Nanobody substitutions against a sea star C-type lectin domain

The target is a C-type lectin domain-containing protein from Valvatida, an order of sea stars. The binder is a nanobody, a single antibody domain that reaches its target mainly through three loops, CDR1, CDR2 and CDR3. Nobody has measured binding here: the structures and the effects described are all output from a structure prediction model.

Target sequence: MVRKRFIFGLISLHLIMGCTAGDEMCKASIGGRRGACPSTWIKWGGKCYKAIMVKLTWSEAKKECTKMGGAMVAPRSQEETDFLMTLLPLQSQFWINCNDLKEEGTWKCQDGTDEVEYRNWWTLGEEPNNRRDEDCAVVYLISGEWIDVDCISLYRAMCVRPAPQLHF
Starting nanobody sequence: QVQLQESGGGLVQAGGSLRLSCAASGSISGLYNITWYRQAPGKQREWVATMFADGRIRYASSVEGRFTLSRDNAKNTVYLQMNSLKPEDTAVYYCNLLQLDTHYWGQGTQVTVSS

Residues are numbered sequentially along each chain. In the starting model, the nanobody sits over a mostly nonpolar target stretch, Met85 to Leu90. Binder Asn33 (CDR1) hydrogen-bonds through its side chain to the backbone of target Leu88, while binder Leu98 (CDR3) rests on target Leu88 and Pro89. At the edges, binder Arg58 (CDR2) forms a salt bridge with target Asp82, and binder Asp101 (CDR3) forms one with target Arg156. Each design below is compared with the parent sequence, meaning the best one so far.

1. Predicted affinity for the Asn33Ile + Phe52Leu + Arg56Phe variant goes down. In the parent sequence, Asn33 bonds to the Leu88 backbone, Phe52 (CDR2) touches target Met85 and Thr86, and Arg56 (CDR2) lies against target Ile142. The variant has no dependable modelled pose, so its new contacts can't be read. Ile33 cannot make a side-chain hydrogen bond, which may contribute, but the three effects aren't separated. The parent stays.

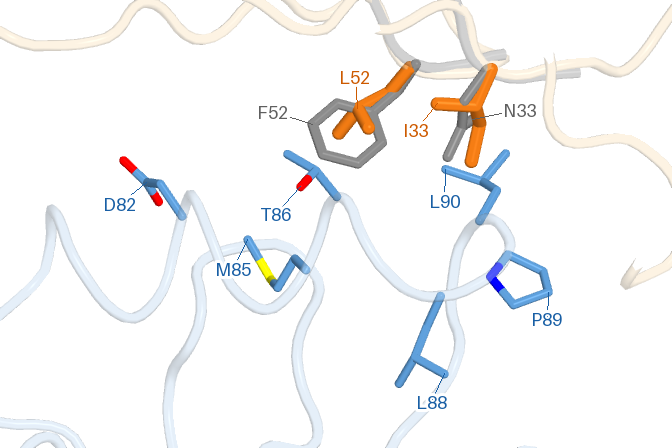
Asn33Ile and Phe52Leu near target Met85, Thr86 and Leu88, with the old side chains gray, the new ones orange and the target's residues blue. In every panel, a dashed line is a polar contact in that particular model; the discussion ignores those that don't recur across predictions.

2. Here's the takeaway for Arg56Tyr + Arg58Tyr + Leu98Phe: binding is predicted to deteriorate. The parent's Arg56 touches Ile142, Arg58 pairs with Asp82, and Leu98 covers Leu88 and Pro89. The model doesn't place the variant reliably. Phe98 is bulkier than Leu and may crowd its surroundings, though any of the three could be responsible. The parent is kept.

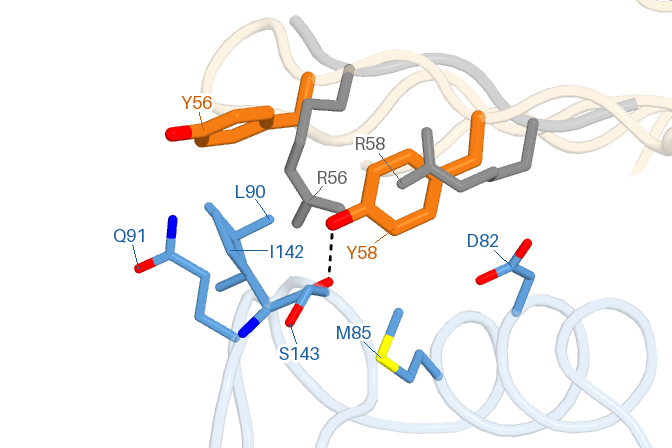
Arg56Tyr and Arg58Tyr near target Asp82 and Ile142.

3. Carrying Gly30Ser, the binder is predicted to bind about like the running best. Position 30, in CDR1, has no lasting target contact before or after. The pose shifts a little: binder Gln44 gains a side-chain hydrogen bond to the backbone of target Gly46, while Arg58 loses its packing against Asp82 and Leu98 its contact with Pro89. A small polar side chain away from the interface probably matters little. The substitution is not carried forward.

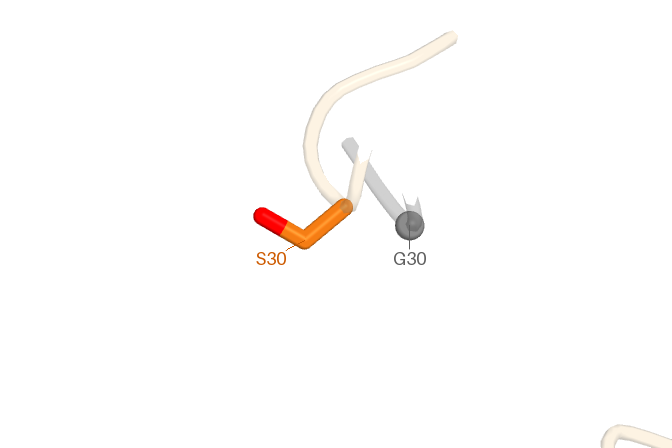
Gly30Ser, with no target residue close enough to be drawn.

4. Predicted affinity for the Ala53Ser + Arg58Ile + Leu100Glu variant goes up. Ser53 (CDR2) has only a faint contact with target Leu90, where Ala53 sat against it. Ile58 still touches Asp82 but gives up the salt bridge, and residue 100 (CDR3) has no lasting side-chain contact either way. These contacts don't explain the gain, and the three substitutions can't be ranked. All three join the parent sequence.

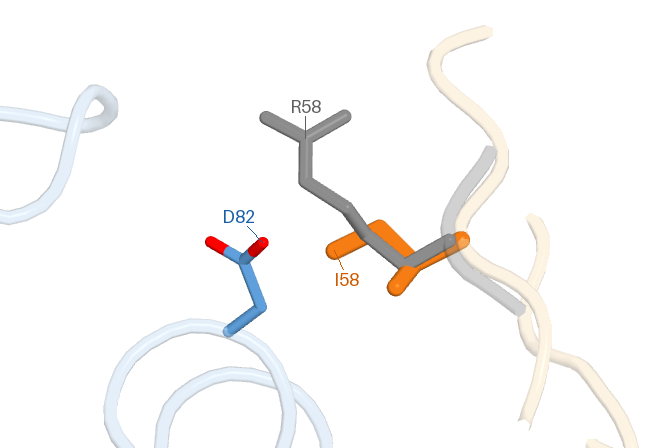
Arg58Ile beside target Asp82.

5. Here's the takeaway for Thr50Ser + Leu98Phe + Asp101Gln: binding is predicted to deteriorate sharply. In the parent, Thr50 (CDR2) touches Thr86, Leu98 covers Met53, Leu88 and Pro89, and Asp101 reaches Met53 and pairs with Arg156. None of the replacements can be placed with confidence. The extra bulk of Phe98 may again be a poor fit, but the trio doesn't isolate it. The parent is unchanged.

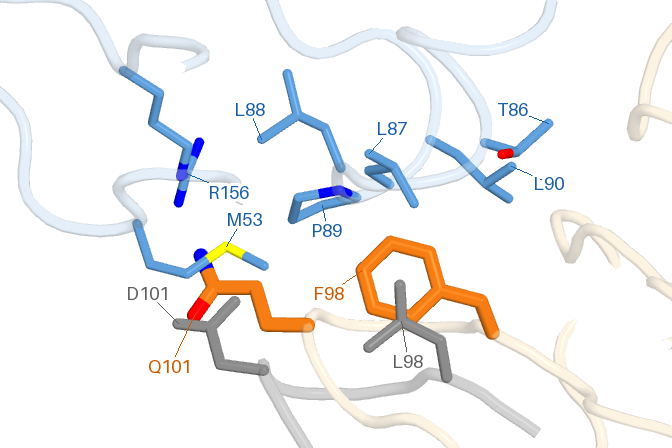
Leu98Phe and Asp101Gln near target Met53, Leu88, Pro89 and Arg156.

6. Carrying Asp54Ser + Leu98Val + Asp101Glu, the binder is predicted to bind worse than the running best. Asp54 (CDR2) sits against Leu90, whereas Ser54 only grazes target Gln91. Val98 keeps weak contact with Thr86, Leu87 and Pro89, and Glu101 holds on to Met53 but loses the salt bridge. The smaller side chains at 54 and 98 may cover the target less well, though neither is tested alone. The parent stays.

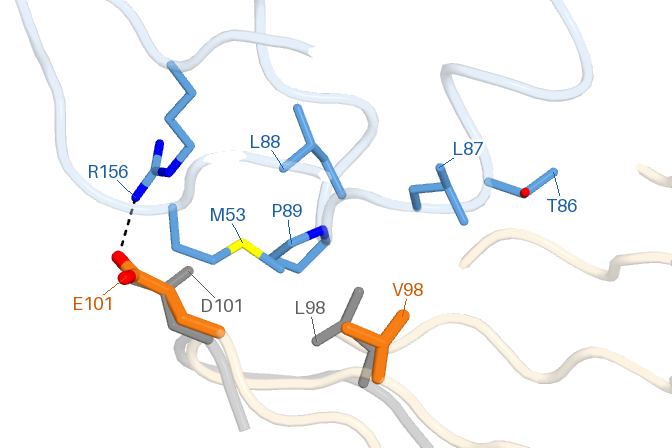
Leu98Val and Asp101Glu near target Met53, Leu88, Pro89 and Arg156.

7. Predicted affinity for the Arg56Gly variant goes down by a large margin. In the parent, the Arg56 side chain hydrogen-bonds to the backbone of Ile142. With Gly there, the model no longer settles on a trustworthy pose. Gly has no side chain to replace that bond, a likely reason for the loss. As a single substitution, this one is informative: Arg56 matters in this parent, and it remains.

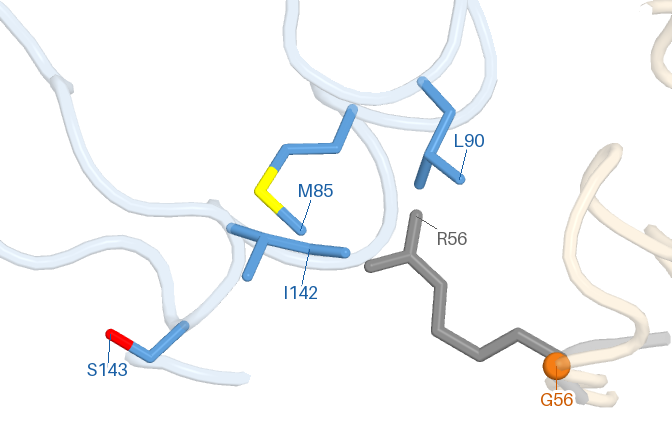
Arg56Gly near target Ile142 and Ser143.

8. Here's the takeaway for Asn33Asp + Asp54Tyr + Asp101Gly: predicted binding deteriorates badly. The parent's Asn33 bonds to the backbone of Thr86 and Leu88, Asp54 lies against Leu90, and Asp101 meets Met53 and Arg156. The variant's pose is too uncertain to show what replaces them. Asp33 puts a negative charge where a neutral side chain made hydrogen bonds, which may disturb them, but blame can't be divided. The parent is retained.

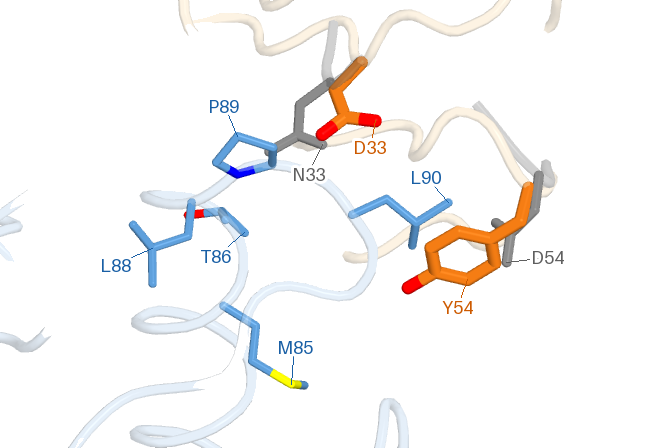
Asn33Asp and Asp54Tyr near target Thr86, Leu88 and Leu90.

9. Carrying Asp101Glu, the binder is predicted to bind about like the running best. Both side chains touch Met53 and form a salt bridge with Arg156. Glu is slightly longer but has the same negative charge, which probably explains the similar result. Asp101 stays in the parent.

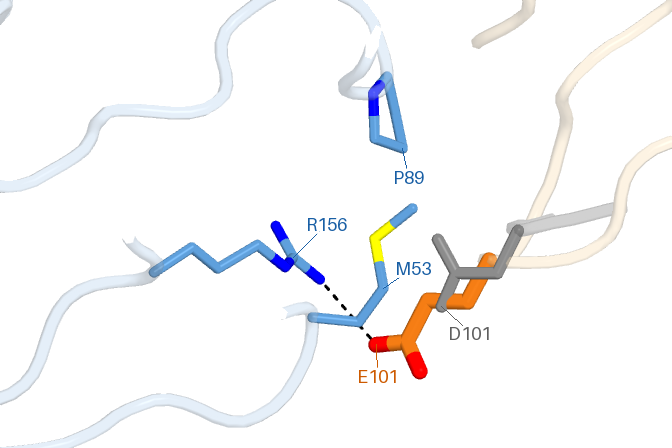
Asp101Glu near target Met53 and Arg156.

10. Predicted affinity for the Asn33Arg variant goes down by a large margin. Asn33 links CDR1 to the backbone of Thr86 and Leu88, and the model offers no reliable pose once Arg replaces it. Arg is much longer and positively charged, so it may not fit in the space Asn occupies in this parent. Asn33 is kept.

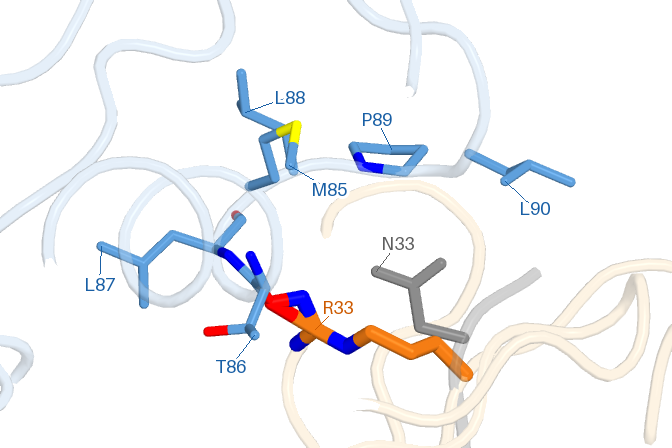
Asn33Arg near target Met85, Thr86 and Leu88.

11. Here's the takeaway for Leu31Phe + Asp54Ser + Arg56Tyr: binding is predicted to deteriorate. Leu31 (CDR1) loses its light touch on Leu90 and Gln91 when it becomes Phe, and Ser54 has less contact with Leu90 than Asp54. Tyr56 rests on Leu90 and Ile142 but lacks Arg56's hydrogen bond to the Ile142 backbone, a plausible cost. The whole pose also shifts, with contacts gained and lost elsewhere, so no single cause stands out. The parent stays.

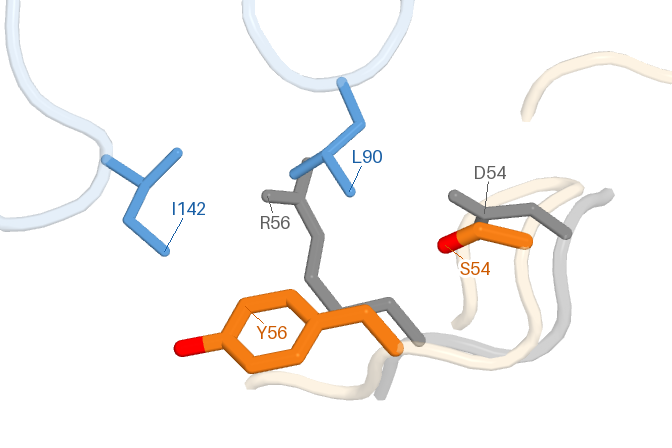
Asp54Ser and Arg56Tyr near target Leu90 and Ile142.

12. Carrying Asp101Val, the binder is predicted to bind about like the running best. Val101 keeps the contact with Met53 but, being uncharged, cannot pair with Arg156. The pose shifts, and binder Trp47 leaves target Trp44. The salt bridge therefore seems to add little here. Asp101 is retained.

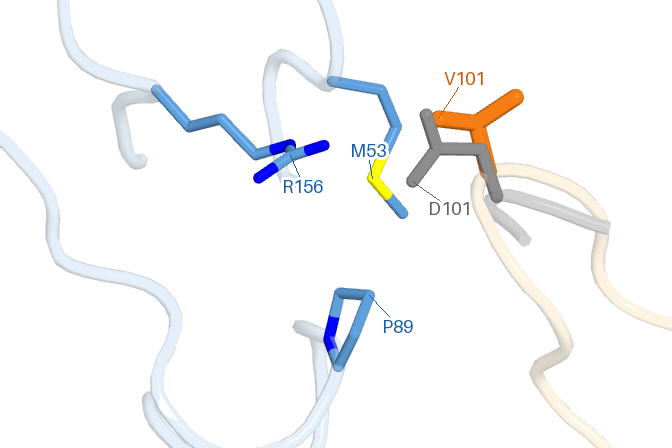
Asp101Val near target Met53 and Arg156.

13. Predicted affinity for the Thr50Ile + Ile58Glu + Asp101Glu variant goes down by a large margin. The parent's Thr50 touches Thr86 and its Ile58 touches Asp82, but the variant has no dependable pose. Glu58 would bring a negative charge close to negatively charged Asp82, so repulsion is a reasonable suspicion. Asp101Glu was neutral alone, yet the trio doesn't separate the other two. The parent is unchanged.

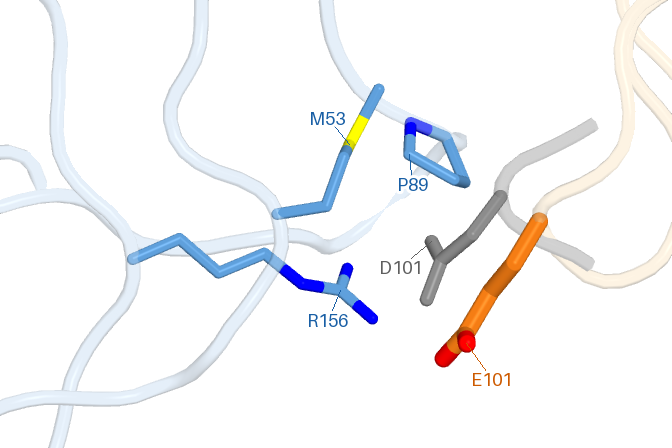
Asp101Glu near target Met53 and Arg156.

14. Here's the takeaway for Asn33Arg + Ile58Ala + Leu98Val: binding is predicted to improve. Arg33 hydrogen-bonds through its side chain to the backbone of Met85, Thr86 and Leu88, and also lies against Thr86. Ala58 still touches Asp82, while Val98 moves to Pro89 and Leu90 as the pose shifts. Arg33 fared badly alone, so the smaller side chains at 58 and 98 may help accommodate it, though which one matters is untested. All three are carried forward.

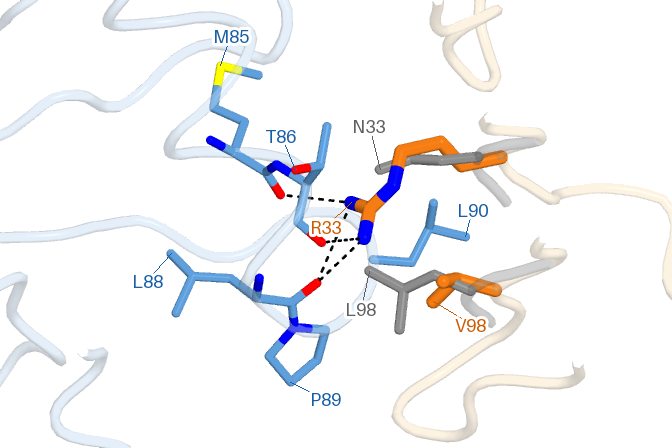
Asn33Arg and Leu98Val near target Met85, Thr86, Leu88 and Pro89.

15. Carrying Leu31Asn, the binder is predicted to bind worse than the running best. Leu31 only brushed Leu90 and Gln91, while Asn31 hydrogen-bonds to Gln91. Arg33 and Asp101 also gain contacts with Leu90, but the backbone-to-backbone hydrogen bond between binder Glu100 and Leu90 disappears. That loss may outweigh the gains, though the contacts don't settle it. Leu31 stays.

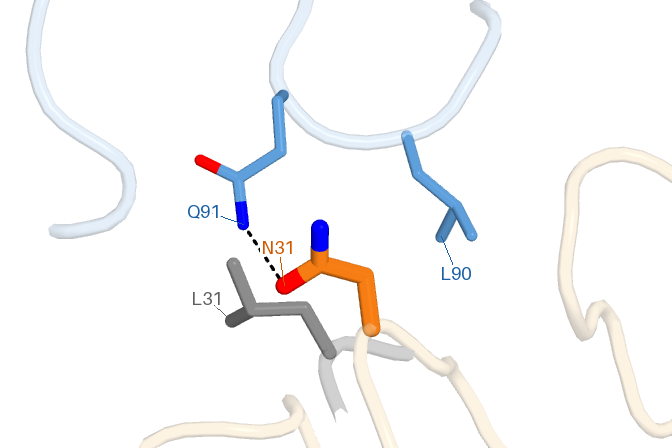
Leu31Asn near target Leu90 and Gln91.

16. Predicted affinity for the His103Phe variant goes up by a large margin. His103 (CDR3) had only slight contact with Thr86 and Leu88. Phe103 lies firmly against Leu87, Leu88 and Pro89. A nonpolar aromatic ring probably suits this nonpolar patch better than His does. The substitution is carried forward.

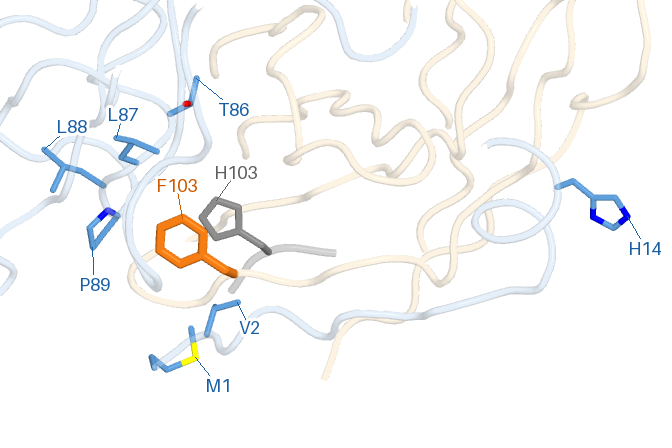
His103Phe near target Leu87, Leu88 and Pro89.

This last variant is the overall best, predicted to bind far better than the starting design. It carries Asn33Arg, Ala53Ser, Arg58Ala, Leu98Val, Leu100Glu and His103Phe.

Final nanobody sequence: QVQLQESGGGLVQAGGSLRLSCAASGSISGLYRITWYRQAPGKQREWVATMFSDGRIAYASSVEGRFTLSRDNAKNTVYLQMNSLKPEDTAVYYCNLVQEDTFYWGQGTQVTVSS

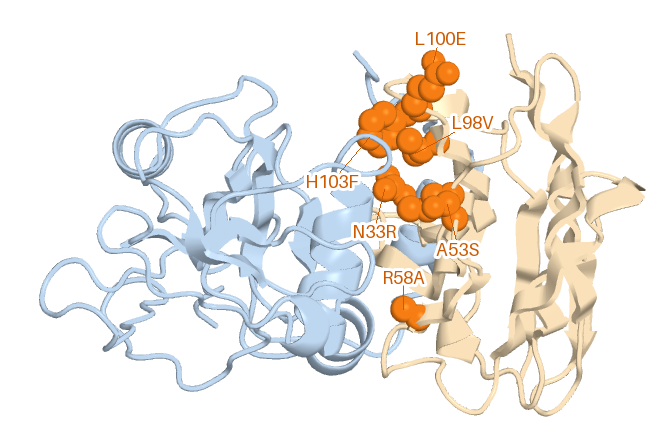
The whole final complex, with the target pale blue, the binder pale orange and the side chains changed from the start shown as orange spheres.

What does this target want from a binder? The predictions favor a nonpolar CDR3 surface against Leu87 to Leu90. Phe at 103 has the clearest support, since it was tested alone. At 98, Val works in the final design, while Phe appears only in losing combinations.

Position 33 needs a side chain that can hydrogen-bond to the target backbone around Thr86 and Leu88. Asn does this in the earlier parents, and Arg does it in the final one, but Arg seems to depend on its neighbors. Arg56 is worth keeping: Gly is strongly disfavored, and Tyr and Phe appear only in losing combinations. In the final model, Arg56 pairs with Asp82 and hydrogen-bonds to the Ile142 backbone.

Position 58, beside Asp82, accepts small or nonpolar side chains within winning combinations, and a negative charge there looks risky. Thr50 and Asp54 are best left alone, though their replacements were never tested singly. Leu31 also looks better than Asn, despite the hydrogen bond Asn gains. Position 101 is more forgiving, with Asp, Glu and Val predicted to be nearly equivalent in the earlier parent. The broader lesson is to fill the nonpolar patch, keep the hydrogen bonds to the target's backbone, and not assume that every new polar contact helps.